Mutations in a nanobody modelled against Corynebacterium single-stranded DNA-binding protein

Target sequence: MGATFVTIQGNLTEDPTYNNYPPSTTQLTRFRLAASKRRKTDDKDDSGKEIWVESDHLYIDVKCWGKLANNCRMSLRRGHPVTVTGKLITESWQETIYNAEGKQEAVMRSKIVLVASQVAFNLANFQVNSIKTETMTHTIPGSEEMKVRDSATFDFEAERREREQRERELASVSAAAPSFSDEAYNAMAGQEGGEQGSVDTPF

Starting nanobody, numbered sequentially: QVQLVESGGGLVQAGGSLRLSCAASGFDSSDSLDYWYRQAPGKEREWVAAIFDGDDTTEYADSVKGRFTISRDNAKNTVYLQMNSLKPEDTAVYYCYVVSFDDYWGQGTQVTVSA

Structure prediction before any mutation:
Amino acid sequence: MGATFVTIQGNLTEDPTYNNYPPSTTQLTRFRLAASKRRKTDDKDDSGKEIWVESDHLYIDVKCWGKLANNCRMSLRRGHPVTVTGKLITESWQETIYNAEGKQEAVMRSKIVLVASQVAFNLANFQVNSIKTETMTHTIPGSEEMKVRDSATFDFEAERREREQRERELASVSAAAPSFSDEAYNAMAGQEGGEQGSVDTPF
Amino acid sequence: QVQLVESGGGLVQAGGSLRLSCAASGFDSSDSLDYWYRQAPGKEREWVAAIFDGDDTTEYADSVKGRFTISRDNAKNTVYLQMNSLKPEDTAVYYCYVVSFDDYWGQGTQVTVSA
């Protein structure tokens, strides 16, 4: 019987990775989700703002297949807040390591992976434009019309470079009030991929 | 270390049949996309068949449709390719390819179809 279905809220730790497996129409997008519980303390910082702590940390790898994979790849980036519903599975694999004597040794590794059935964007601090993949549905007034894009032909490296350049320019203009205004998050994002692409969760 | 081990290749006359197997060792997942590819001498590697473990959806290259059948036995962690009505142009090294959170290639098995 027993598939384990969960709903997990969190933020992407890095841009999703994507593979298109032609000529099959099946696509795969992968990302890591960081979830935590935030609790307000009774304490305040030097400016009188409430101090929050994070607990119950969870890092989990998410797989999206097919049409959902394409839409997530085109829509989601590092730091985006999402709610993911799906089933948990265990994937296991054998790794080669070196033991204390310097000889190769095979060990079994495993991780819990969330196979997504739904991915929802959390709008608490973000605004979005949208389009139905079959037809045009909605564009924020004053915005250019969105078009459905094919992730197989989209130059993700060019978009990433342009986005990073815009973020650097915005940070220099808004240094007094960063858009996240979260020094911990900005520090993690600014650590040359420290929290993002280069930080592996030990779990 | 993860290994995909193909077997069942060999020499067969045109019109014959072979069944290829790809057994995964050191890897297990209940959510994968499994492929067969082939590469003939002097040609690029080409896709042959695919099966998505999630819903058993299968897809085939036009050149093999109706003659080849891909299947998966999850209990044995093995993917099969039943090849019927073989033709000399089916001669190639056949590779399995498994996609999950990571992706893996097999070493290949030779299929030779004589006229």

All structures and binding outcomes described here are computed predictions, not measurements.

The first step, p.Ser29Arg + p.Ser30Ala in CDR1, is expected to leave affinity about unchanged and is not kept. Binder Ser29 hydrogen-bonds to target Glu91, whereas arginine finds no stable partner; position 30 stays peripheral. Binder Ser100 also loses hydrogen bonds, but new packing against target Trp93 and Ile89 may compensate.

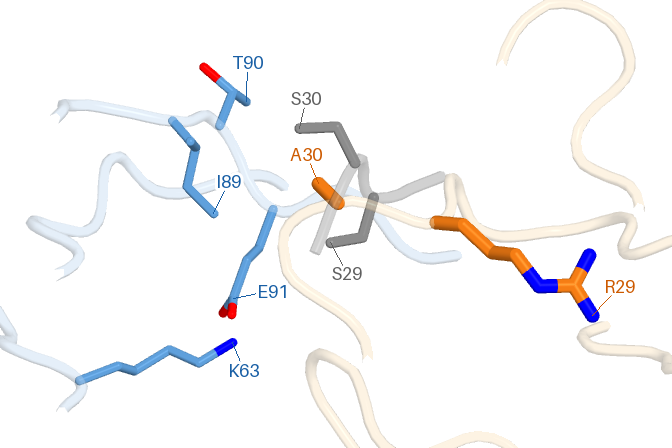
Mutations p.Ser29Arg + p.Ser30Ala with target Lys63, Ile89, Thr90 and Glu91, showing old side chains in gray, new ones in orange and target residues in blue. Dashes in these pictures mark polar contacts in a single prediction; the text goes by what most predictions agree on, which may be fewer bonds.

Next, p.Ser29Asp + p.Ser32Asp is expected to reduce affinity. Binder Ser32 only grazes target Trp65, but Ser29 touches Glu91, which could repel an aspartate. The variant cannot be placed reliably on the target, so this remains an inference.

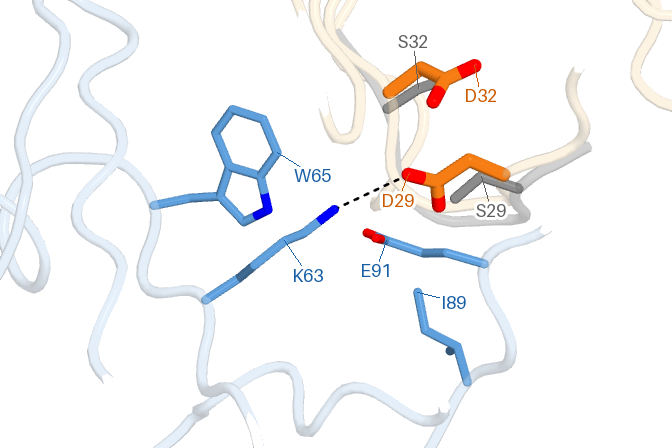
Mutations p.Ser29Asp + p.Ser32Asp with target Lys63, Trp65, Ile89 and Glu91.

Lower affinity is predicted for p.Ser29Leu + p.Phe52Tyr. Leucine cannot reproduce the serine's hydrogen bond to target Glu91, while tyrosine adds a hydroxyl to a CDR2 ring resting on target Trp65. No dependable complex emerges to separate their effects.

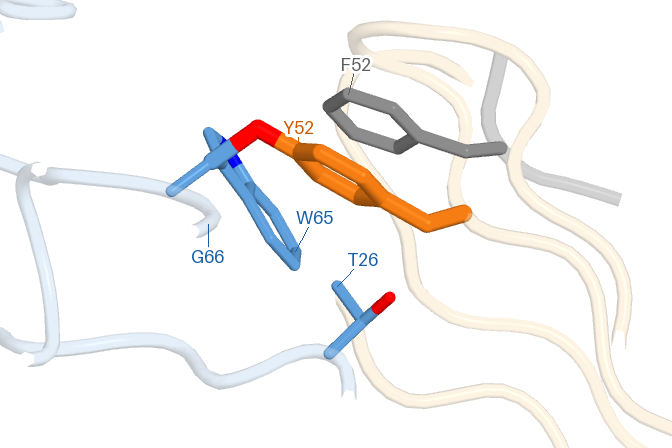
Mutation p.Phe52Tyr with target Thr26, Trp65 and Gly66.

The pair p.Asp31Asn + p.Asp103Leu is expected to reduce affinity sharply. Binder Asp31 forms a salt bridge with target Lys63, hydrogen-bonds to Trp65 and lies against Val115; binder Asp103, in CDR3, merely brushes target Tyr21. Asparagine keeps the shape of aspartate without its charge, making the salt bridge a plausible casualty, although the variant's position is uncertain.

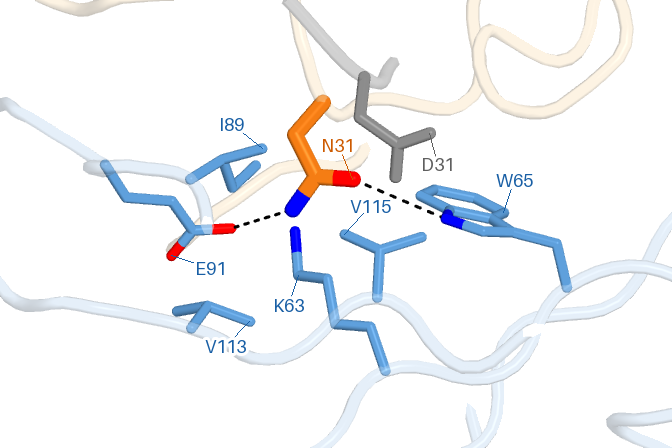
Mutation p.Asp31Asn with target Lys63, Trp65, Ile89, Glu91, Val113 and Val115.

With p.Asp28Asn + p.Ser30Gly, predicted affinity falls and no trustworthy arrangement is found. Binder Asp28 pairs with target Ser92 through the backbone, and binder Ser30 hardly reaches target Ile89, so side-chain contacts offer no explanation. Glycine might loosen the loop.

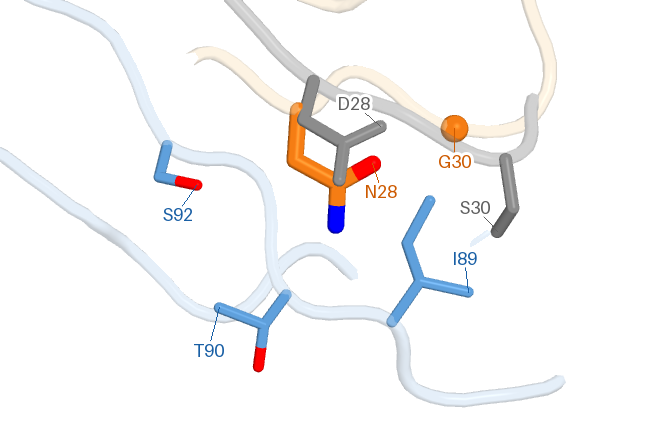
Mutations p.Asp28Asn + p.Ser30Gly with target Ile89, Thr90 and Ser92.

The step p.Ser29Glu + p.Leu33Ala is also expected to reduce affinity. It puts a negative charge near target Glu91 and shortens a side chain that covers target Thr26 and Trp65. Either could be costly, but the modelled complex is too uncertain to tell.

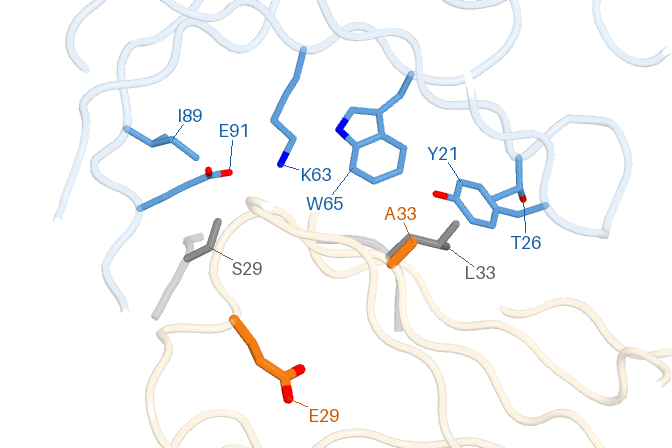
Mutations p.Ser29Glu + p.Leu33Ala with target Tyr21, Thr26, Lys63, Trp65, Ile89 and Glu91.

The combination p.Phe52Tyr + p.Ser100Val is expected to enhance affinity and becomes the working design. Binder Tyr52 stays against target Trp65 and adds a hydrogen bond to it. In CDR3, Val100 trades the serine's bonds to target Arg30, Lys63 and Glu91 for a backbone bond to Lys63, while neighbouring Phe101 leaves target Arg30, Asp61 and Lys63 for Trp93. Neither mutation is isolated, though the tolerance of Tyr52 here suggests that Leu29 was the earlier liability.

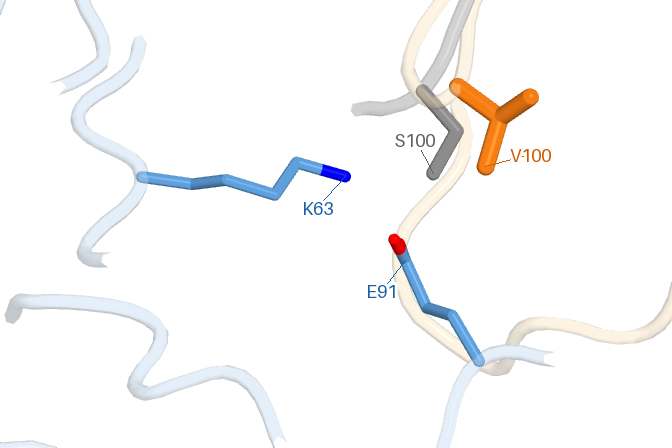
Mutation p.Ser100Val with target Lys63 and Glu91.

Against this working design, p.Gly26Asn + p.Asp28Leu is expected to reduce affinity. Both positions keep their backbone pairing with target Gln94 and Ser92, and Asn26 even gains a hydrogen bond and packing with Gln94. The contacts do not account for the decline; the loop may prefer glycine's conformational freedom at 26.

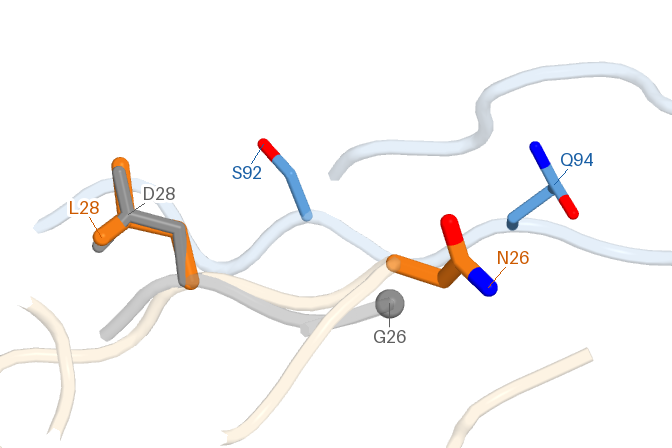
Mutations p.Gly26Asn + p.Asp28Leu with target Ser92 and Gln94.

A large loss of affinity is predicted for p.Ser30Ile + p.Asp31Thr, with no reliable placement. Binder Ser30 lies at the fringe, near target Lys87 and Ile89. Threonine at 31, like asparagine, cannot form the salt bridge to target Lys63, which again points to that charge without excluding an effect of isoleucine.

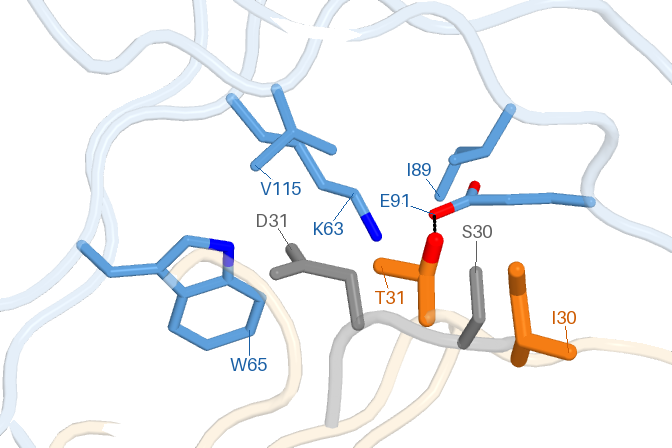
Mutations p.Ser30Ile + p.Asp31Thr with target Lys63, Trp65, Ile89, Glu91 and Val115.

The step p.Leu33Met + p.Val99Trp is expected to reduce affinity greatly. Binder Leu33 and Val99 both lean on target Trp65, and also on Thr26 and Tyr21, respectively. Tryptophan may be too bulky for the space valine fills, but no credible complex is available to confirm this.

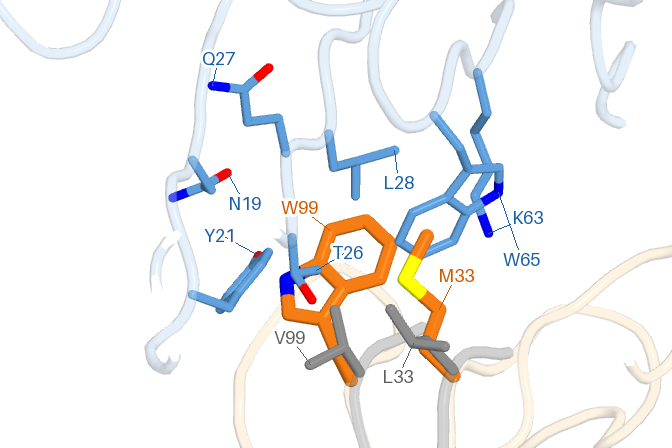
Mutations p.Leu33Met + p.Val99Trp, overlaid on the earlier design's pose, with target Asn19, Tyr21, Thr26, Gln27, Leu28, Lys63 and Trp65.

For p.Asp28Thr + p.Asp103Ser, the model predicts enhanced affinity, and both mutations enter the working design. Binder Thr28 retains the backbone pairing with target Ser92 and adds a side-chain hydrogen bond to it. Ser103 rests against target Tyr21, as the aspartate now did, and binder Tyr97 gains a bond to the Tyr21 backbone. The new bonds or the removal of negative charge could each contribute.

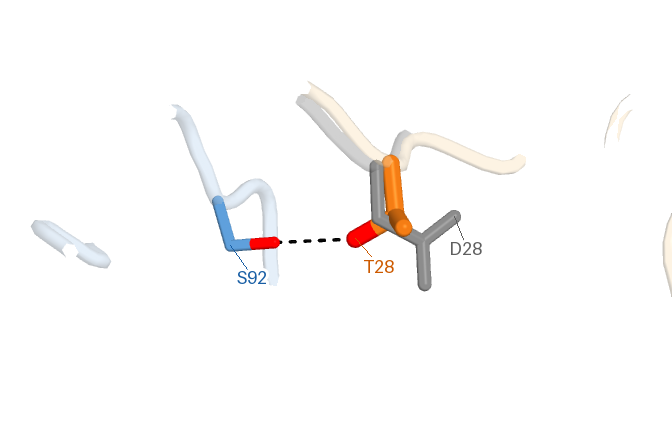
Mutation p.Asp28Thr with target Ser92.

Predicted affinity drops steeply with p.Tyr52Lys + p.Val99Pro, and the binder's position becomes uncertain. Lysine replaces a ring that contacts target Trp65, Pro202 and Phe203. Proline constrains the backbone where valine meets target Tyr21 and Trp65. Both changes probably disturb the hydrophobic cover over Trp65.

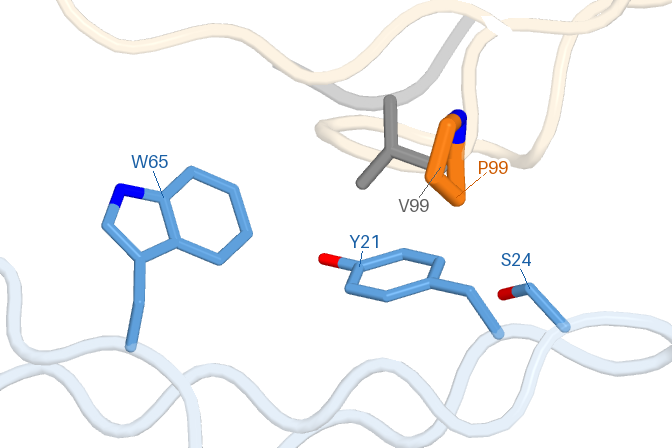
Mutation p.Val99Pro, overlaid on the earlier design's pose, with target Tyr21, Ser24 and Trp65.

In CDR2, p.Gly54Asp + p.Thr57Tyr is expected to reduce affinity. Binder Asp54 gains a salt bridge to target Lys87, but Tyr57 has no lasting contact where threonine skimmed target Thr201 and Phe203. Binder Tyr52 also comes away from target Trp65, a loss that may outweigh the peripheral salt bridge.

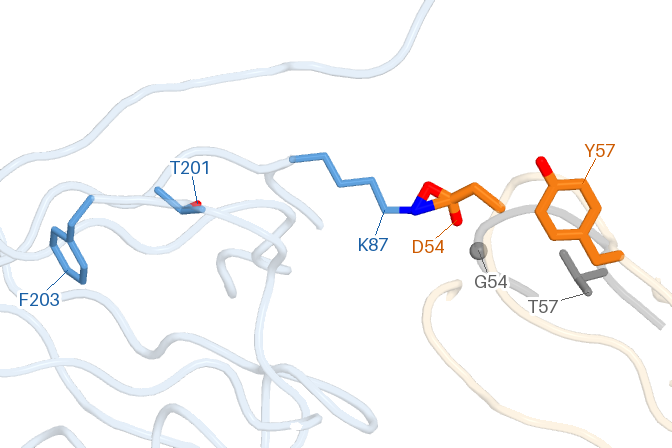
Mutations p.Gly54Asp + p.Thr57Tyr with target Lys87, Thr201 and Phe203.

Much lower affinity is expected from p.Thr57Ile + p.Ser103Arg. Neither new side chain holds a contact, whereas Ser103 lay against target Tyr21. The binder shifts, bringing its Leu33 and Tyr35 onto target Tyr21 while its framework Tyr37 loses target Pro23 and Ser24. Arginine may fit poorly beside this loop, although isoleucine could share the blame.

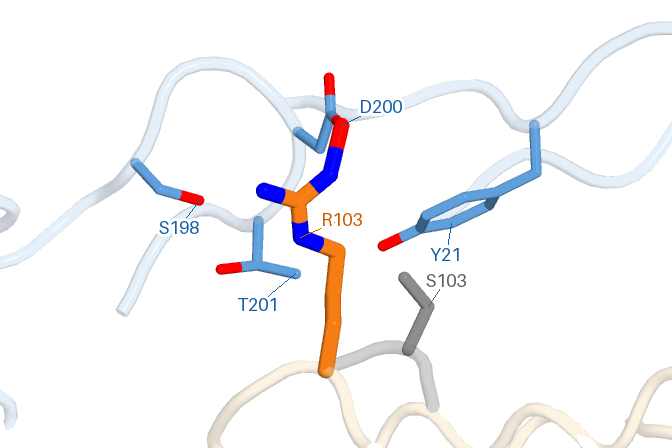
Mutation p.Ser103Arg with target Tyr21, Ser198, Asp200 and Thr201.

The step p.Leu33Tyr + p.Asp102Gly is expected to enhance affinity and is carried forward. Binder Tyr33 keeps the leucine's contacts with target Thr26 and Trp65, though not with Pro202 and Phe203; position 102 remains marginal to target Tyr21. Binder Val99 now reaches target Thr26, and Thr28 adds a backbone bond to target Ser92, while Tyr97 loses its bond to Tyr21. A broad ring may suit Trp65, but the removal of another acidic residue could also matter.

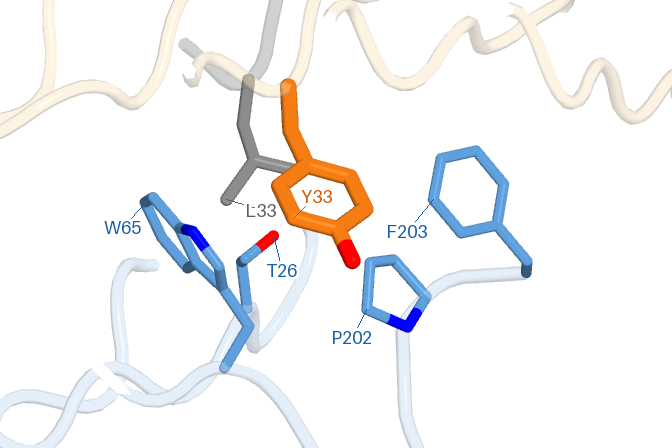
Mutation p.Leu33Tyr with target Thr26, Trp65, Pro202 and Phe203.

Relative to the updated working design, p.Phe27Tyr + p.Ser29Trp lowers predicted affinity. Position 27 still only skims target Ser92 and Trp93, while Trp29 gives up the serine's contact with Glu91. The binder moves, losing hydrogen bonds from its Gln1 and Thr28 to target Gln94 and Ser92. The rigid indole may be hard to accommodate along this strand.

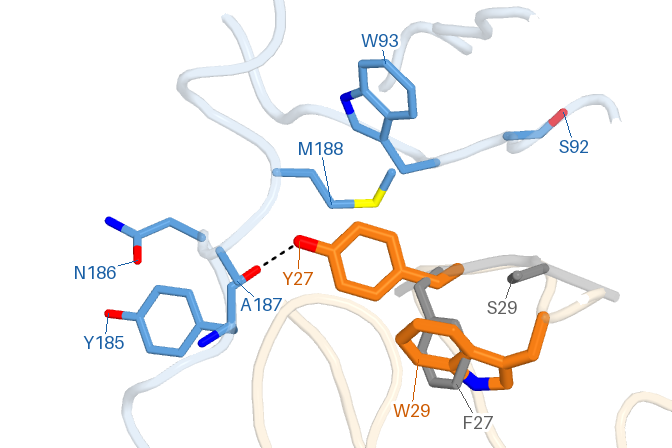
Mutations p.Phe27Tyr + p.Ser29Trp, with the old binder overlaid on the new pose, and target Ser92, Trp93, Tyr185, Asn186, Ala187 and Met188.

The pair p.Ser29His + p.Asp31Val is expected to reduce affinity severely. Binder His29 makes only glancing contact with target Glu91, and Ser30 takes over the hydrogen bond as the binder shifts. Val31 still touches target Ile89 and Val115 but loses Lys63 and Trp65, and backbone bonds to target Ser92 and Gln94 are lost as well. Hydrophobic contact alone appears unable to replace the aspartate's interactions.

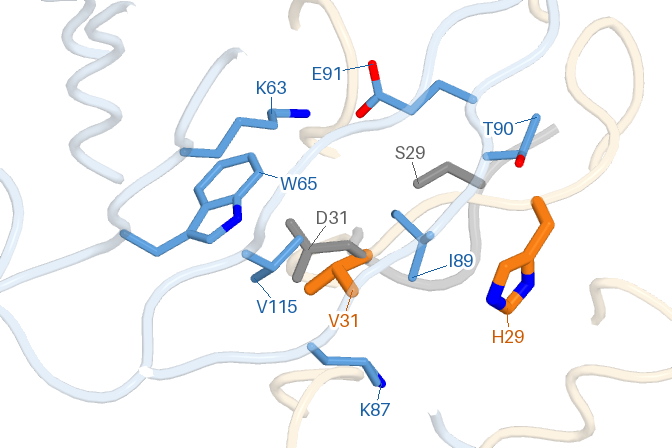
Mutations p.Ser29His + p.Asp31Val with target Lys63, Trp65, Lys87, Ile89, Thr90, Glu91 and Val115.

The best design carries p.Asp28Thr + p.Leu33Tyr + p.Phe52Tyr + p.Ser100Val + p.Asp102Gly + p.Asp103Ser. Its interface is modelled with confidence, and its predicted affinity is far above that of the starting nanobody.

Final sequence: QVQLVESGGGLVQAGGSLRLSCAASGFTSSDSYDYWYRQAPGKEREWVAAIYDGDDTTEYADSVKGRFTISRDNAKNTVYLQMNSLKPEDTAVYYCYVVVFGSYWGQGTQVTVSA

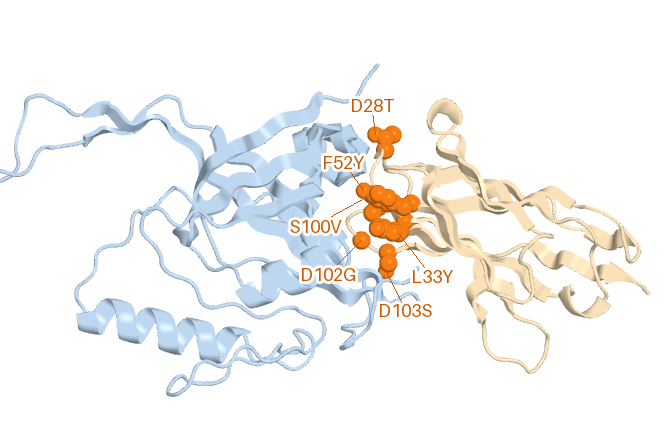
The whole final complex, with the target in pale blue, the binder in pale orange and side chains that differ from the start as orange spheres.

The predictions favor a binder that surrounds target Trp65 with aromatic rings at 33 and 52 and a compact valine at 99, and keeps aspartate at 31 for target Lys63. They favor backbone pairing with target Ser92 and Gln94, using glycine at 26 and threonine at 28, with serine at 29 facing Glu91. In CDR3, Val100 bonds to target Lys63 through its backbone, Phe101 lies against Trp93, and small neutral residues suit 102 and 103. Binder Tyr35, Tyr37, Tyr97 and Trp105, none of them varied, hold the target loop from Pro22 to Ser24.

The predictions disfavor losing the charge at 31, tryptophan or proline at 99, lysine at 52, leucine or arginine at 103, and acidic or bulky residues at 29, where only arginine is tolerated. Added peripheral contacts do not by themselves improve predicted affinity. Because every step pairs mutations, these preferences for single positions remain inferences.